User: A proline sits in a loop of the probable cyclase otaY from Aspergillus niger, next to a helix. How does this nanobody meet that site?

Target: MDLKSRAETFLTTIVNRRETASIEHYLHPDAQFKHNDLPSMSTAELLAFWPQVLDESPDFRVQILATIAEGLRVWVYSRVEGRLGKGVMDDVHMLEFDGNGLLIRSRGIQREVVEEMEK

Starting nanobody: QVQLVESGGGLVQAGGSLRLSCAASGFTDKFYRVAWFRRAPGKEREFVAAIILDEDFAFYTDSVKGRFTISRDHAKNTVSLQMNSLRPEDTAVYYCAAYGSEDPDGDDEVYWGQGTRVTVSA

Co-folded model of the target and the binder:
Amino acid sequence: MDLKSRAETFLTTIVNRRETASIEHYLHPDAQFKHNDLPSMSTAELLAFWPQVLDESPDFRVQILATIAEGLRVWVYSRVEGRLGKGVMDDVHMLEFDGNGLLIRSRGIQREVVEEMEK
Amino acid sequence: QVQLVESGGGLVQAGGSLRLSCAASGFTDKFYRVAWFRRAPGKEREFVAAIILDEDFAFYTDSVKGRFTISRDHAKNTVSLQMNSLRPEDTAVYYCAAYGSEDPDGDDEVYWGQGTRVTVSA
Repeated sequence: MDLKSRAETFLTTIVNRRETASIEHYLHPDAQFKHNDLPSMSTAELLAFWPQVLDESPDFRVQILATIAEGLRVWVYSRVEGRLGKGVMDDVHMLEFDGNGLLIRSRGIQREVVEEMEK
Repeated sequence: QVQLVESGGGLVQAGGSLRLSCAASGFTDKFYRVAWFRRAPGKEREFVAAIILDEDFAFYTDSVKGRFTISRDHAKNTVSLQMNSLRPEDTAVYYCAAYGSEDPDGDDEVYWGQGTRVTVSA
């Protein structure tokens, strides 16, 4: 199973294609999702959370910049923009899959891009 | 010590409404998110709705979206779940949970109430 492609497809399907009904097919029912220092979300919470984010942020988009994988772990570096009330962000999703290709753990670290004009 | 107390449960006919409340000894800057869960007889506990407190950002499981509204009452320091268009399948014990905002290396801080019963008759 090509976990790099699966991880990239998971992120772009949710955000760019806005196919939130497809999310469940990627997720282990017992998965835990943590972003920055915020409390973890369960699979059920994440399935409810993303449709609302997308409804409030019609321009929200993700661009995959780099992906590396080792075993069942995939790290995806991406740039995100268009989230209501937030600037352009650099995001690293550290994903862990089970042996069946279901996401069981995710840690995201996100930081606003600070522009320094050297040009 | 934080304690959560749910109230507002009861018996209602299908199509009716109930308003649940979750009161804490204090909703402080410590809490990031408040959620409602429910457990029907013979089933596992399931997510219903949550609100991210600082942003008033609410989200809902599909089966209640459009019928239930979660909100924060800053004056009373409570979180409420307004339940409209109730159906028999909404029958359950409803629990509130409050989540802390700082857990970089450990388990989440989660506080649970004891639950309030909602019964929706046909």

Reply: Binder Tyr32, Arg33, Tyr99 and Asp108 gather around that proline, target Pro39, while binder Phe47, Phe57 and Phe59 lie against the helix. Numbering is sequential along each chain, not by an antibody scheme. All structures and effects here are computed, and none has been confirmed by experiment.

User: What does Arg33→Lys/Pro104→Asp do to the binder?

Reply: Computed binding goes down. In CDR1, Arg33 hydrogen-bonds to the backbone of target Pro39 and Ser40 and forms a salt bridge with target Glu45. Lysine loses the Pro39 bond, perhaps because one amine cannot span what arginine's broad guanidinium can. Asp104 in CDR3 finds no steady contact, and either substitution could be responsible.

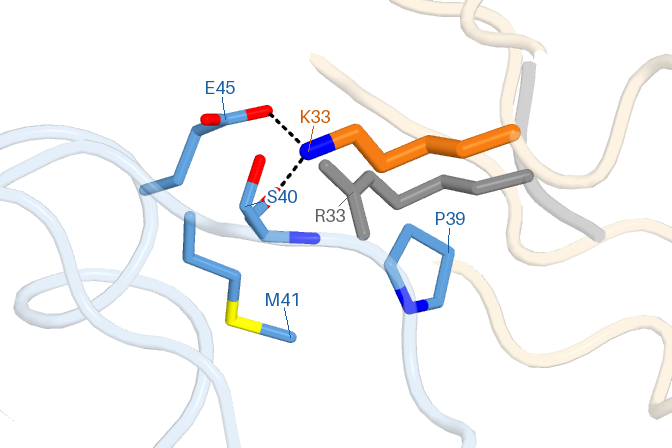
Arg33→Lys, with the old side chain gray, the new one orange, and target Pro39, Ser40, Met41 and Glu45 blue. Throughout, dashed lines are the polar contacts of just the one model drawn; the text follows the consensus of the predictions, so the two can differ.

User: And Tyr99→Ser/Ser101→Val, in CDR3?

Reply: This candidate is predicted to bind worse than the start. Ser99 still touches target Pro39, though presumably covering less than a ring does, and Val101 only grazes target Asp37. Binder Arg33 also loses its bond to the Pro39 backbone.

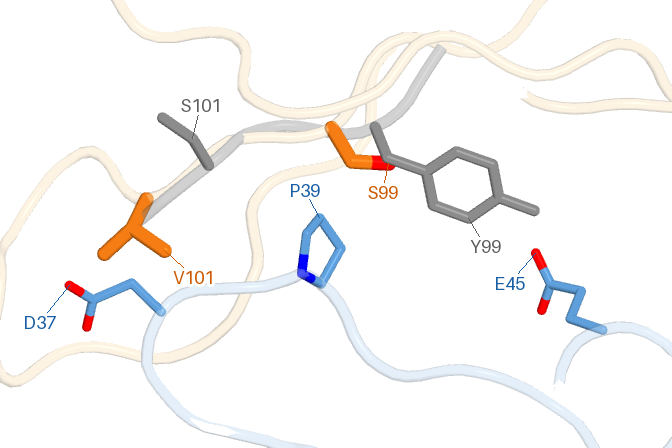
Tyr99→Ser/Ser101→Val with target Asp37, Pro39 and Glu45.

User: What about Tyr32→Gln/Tyr99→Lys?

Reply: The pair is expected to enhance affinity, and this becomes the working design. Where Tyr32 rests on target Leu38 and Pro39, glutamine keeps Pro39 and hydrogen-bonds to the target's Asp37 backbone. Lys99 also stays against Pro39 while adding a salt bridge to target Glu45. Both seem to add polar partners while still covering the proline, but their shares cannot be separated.

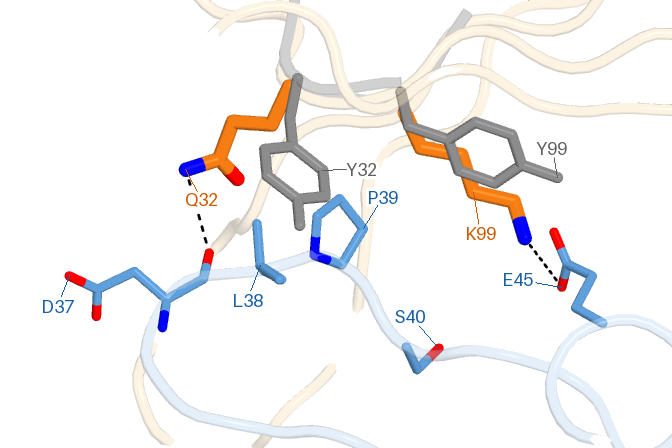
Tyr32→Gln/Tyr99→Lys with target Asp37, Leu38, Pro39, Ser40 and Glu45.

User: How does Arg33→Lys/Asp54→Lys/Gly100→Thr compare with that?

Reply: It is predicted to be deleterious. Lys33 again misses the backbone bond to target Pro39, Lys54 in CDR2 merely brushes target Asp37, and Thr100 has no lasting contact. Binder Gln32 also loses its backbone bond, so the loop appears less firmly held.

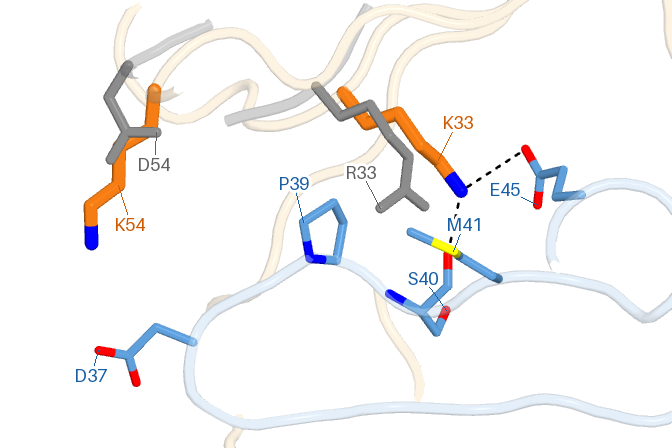
Arg33→Lys/Asp54→Lys with target Asp37, Pro39, Ser40, Met41 and Glu45.

User: What happens with Ser101→Val/Gly106→Ser?

Reply: Computed binding is about unchanged, so the working design stays. Valine gives up Ser101's hydrogen bond to target Lys34, and Ser106 holds no contact. Binder Asp108 loses its salt bridge to Lys34, but binder Pro104 gains contacts with target Lys34 and Ser40, which may compensate.

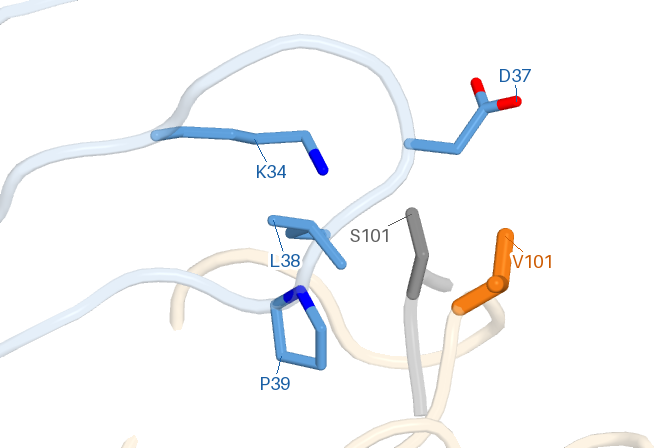
Ser101→Val with target Lys34, Asp37, Leu38 and Pro39.

User: And Gly106→Ser alone?

Reply: It is predicted to be neutral and is not kept. Glycine only skims target Lys34 and serine engages nothing steadily, so little seems at stake.

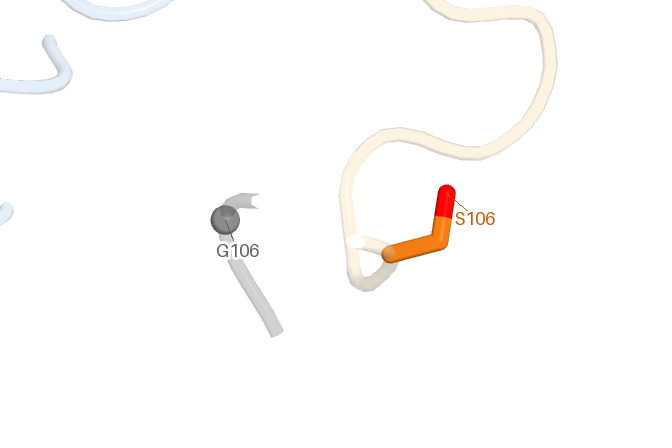
Gly106→Ser, with the old binder laid onto the new pose and no target residue near enough to draw.

User: What of Gln32→Arg/Arg33→Lys/Ser101→Val?

Reply: Predicted affinity stays about level, and the working design stands. Arg32 adds a salt bridge to target Asp37, and Val101 lies against target Asp37, Leu38 and Pro39. These gains may offset Lys33's missing bond to the Pro39 backbone.

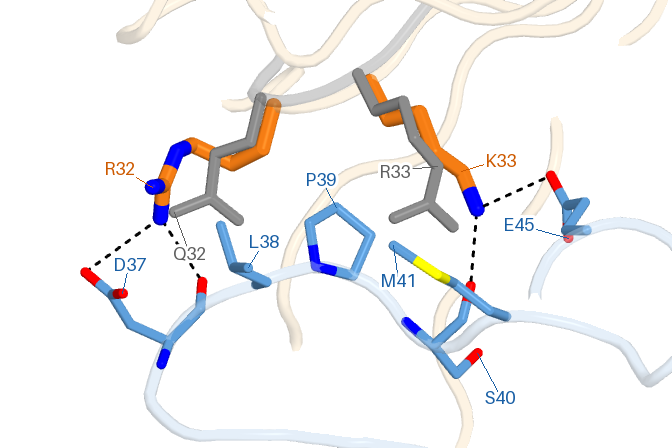
Gln32→Arg/Arg33→Lys with target Asp37 through Met41 and Glu45.

User: And Ser101→Val alone?

Reply: Computed binding goes up slightly, and Val101 joins the working design. It trades a hydrogen bond to target Lys34 for nonpolar contact with target Pro39, whose ring plausibly suits a small hydrophobic neighbour. Binder Gln32 loses its bond to target Asp37, which may limit the gain.

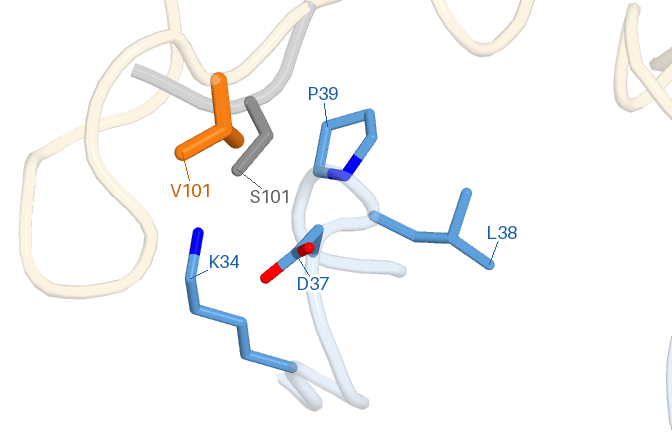
Ser101→Val with target Lys34, Asp37, Leu38 and Pro39.

User: What does Ile52→Gln/Asp103→Ser/Glu109→Asp do?

Reply: This candidate is predicted to bind better, and all three substitutions carry forward. The contacts do not readily explain why. Binder Ile52 in CDR2 leans on target Leu38, whereas glutamine only grazes target Leu38, Met41 and Phe49. Binder positions 103 and 109 make no steady contact before or after. Elsewhere in the binder, Gln32 regains its backbone bond, while Arg33 loses its salt bridge.

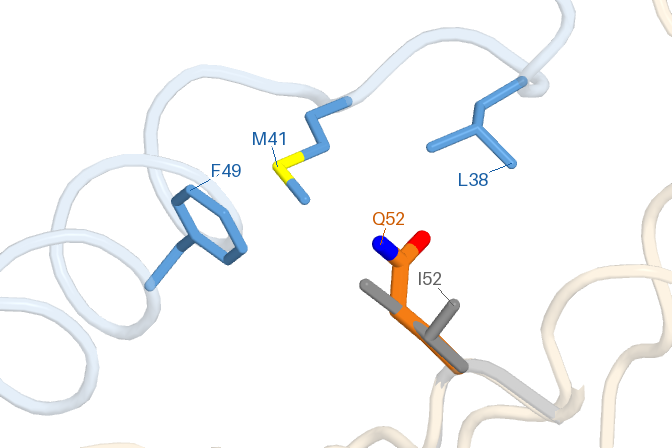
Ile52→Gln with target Leu38, Met41 and Phe49.

User: How about Arg33→Gln/Gln52→Met?

Reply: Computed binding goes down sharply. Gln33 hydrogen-bonds to target Glu45 but loses arginine's backbone bonds to target Pro39 and Ser40 and its packing against Pro39 and Met41. Met52 settles on target Phe49, while binder Glu55 comes near the like-charged target Glu56. Releasing the loop is a likely cause, though it is not isolated.

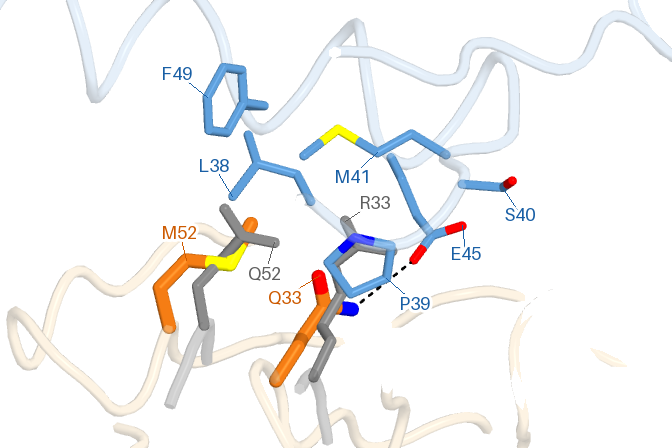
Arg33→Gln/Gln52→Met with target Leu38 through Met41, Glu45 and Phe49.

User: And Arg33→Phe/Phe57→Val/Gly106→Glu?

Reply: These are expected to reduce affinity greatly. The binder cannot be placed reliably, so its new contacts are unknown. The substitutions remove Arg33's hydrogen-bonding group, shrink the ring covering target Phe49, Gln52, Val53 and Glu56, and replace a glycine whose backbone bonds to target Lys34. Any of these could matter.

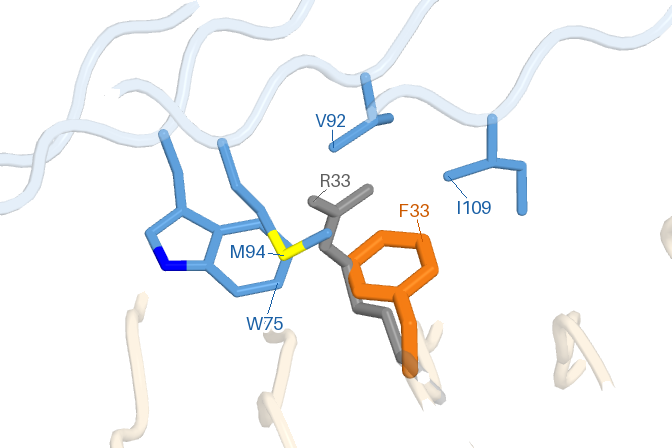
Arg33→Phe, with the old binder laid onto the new pose, and target Trp75, Val92, Met94 and Ile109.

User: What does Gly100→Ser do?

Reply: The prediction is neutral, and glycine stays. Either residue hardly reaches target Pro39, suggesting room for a small side chain but little for it to do.

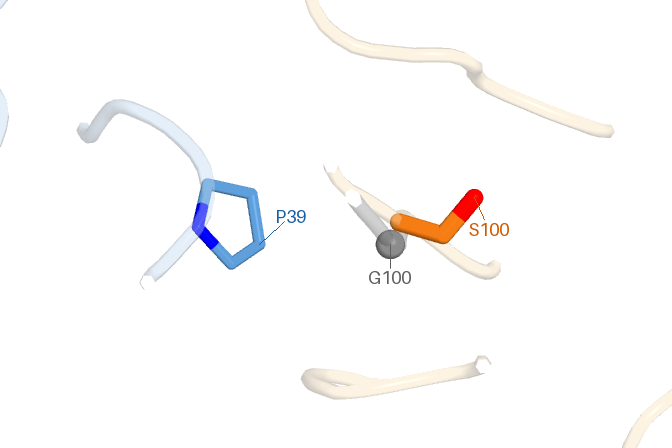
Gly100→Ser with target Pro39.

User: And Gln52→Met/Lys99→Val/Gly100→Ser?

Reply: That candidate is predicted to bind far worse. Val99 still touches target Pro39 but cannot pair with target Glu45, although binder Arg33 resumes that pairing. With Gly100→Ser neutral alone, the lost lysine is a reasonable suspect. Yet Met52, again on target Phe49, appears only in strongly deleterious candidates and may share the blame.

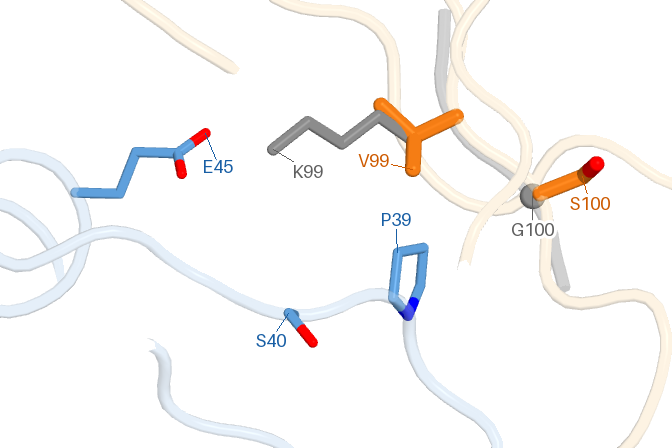
Lys99→Val/Gly100→Ser with target Pro39, Ser40 and Glu45.

User: What about Gln32→Lys/Phe59→Tyr?

Reply: Computed binding goes down slightly. Lys32 gains a salt bridge to target Asp37 but loses the bond to its backbone and the contact with target Leu38. Tyr59 keeps phenylalanine's partners, while binder Phe47 and Phe57 lose some helix contacts. Either shift might explain the small cost.

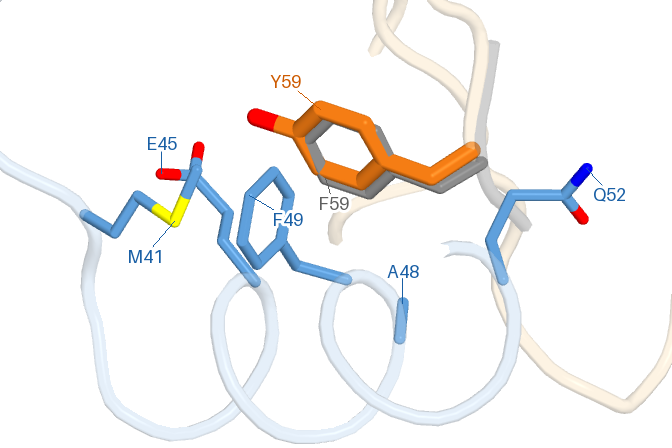
Phe59→Tyr with target Met41, Glu45, Ala48, Phe49 and Gln52.

User: How does Arg33→Trp/Ala58→Asn/Lys99→Tyr fare?

Reply: It is predicted to be strongly deleterious, with no trustworthy placement of the binder. Aromatic rings replace the positive side chains that hold the target's loop backbone and Glu45, which probably matters more than changing Ala58, a residue scarcely in contact with target Gln52.

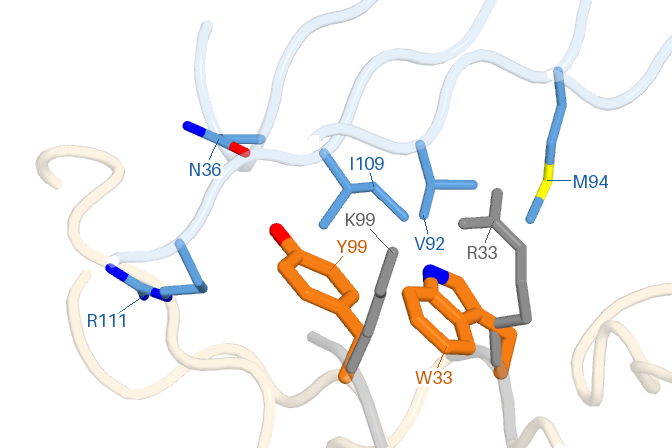
Arg33→Trp/Lys99→Tyr, with the old binder laid onto the new pose, and target Asn36, Val92, Met94, Ile109 and Arg111.

User: Which design comes out best overall?

Reply: The one carrying Tyr32→Gln/Ile52→Gln/Tyr99→Lys/Ser101→Val/Asp103→Ser/Glu109→Asp. It is predicted to bind far better than the start, with a confidently modelled interface.

Final nanobody: QVQLVESGGGLVQAGGSLRLSCAASGFTDKFQRVAWFRRAPGKEREFVAAIQLDEDFAFYTDSVKGRFTISRDHAKNTVSLQMNSLRPEDTAVYYCAAKGVESPDGDDDVYWGQGTRVTVSA

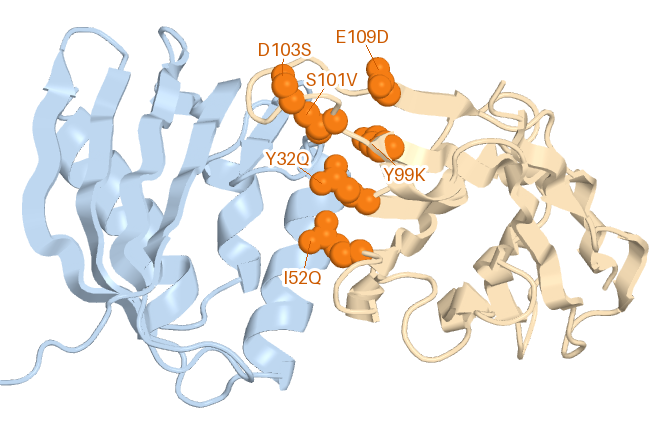
The final complex, with the target pale blue, the binder pale orange, and side chains that differ from the start as orange spheres.

User: So what does this target want from a binder?

Reply: The predictions favor surrounding target Pro39 while hydrogen-bonding to its loop's backbone. On the binder, that means glutamine at 32, arginine at 33, aspartate at 108 and, for a slight gain, valine at 101. Lysine at 99 touches the proline and pairs with target Glu45. Binder Phe47, Phe57 and Phe59 give the helix aromatic cover, while binder Glu55 and Asp105 pair with target Lys86 and Arg107, roles inferred mainly from contacts. Binder Gln52, Ser103 and Asp109 are favored only as a group.

The predictions argue against uncharged or aromatic replacements for Arg33 and Lys99, although that evidence comes from combined substitutions. Even lysine at 33 appears only in candidates that at best break even, suggesting that this loop needs well-placed hydrogen-bond donors as well as positive charge.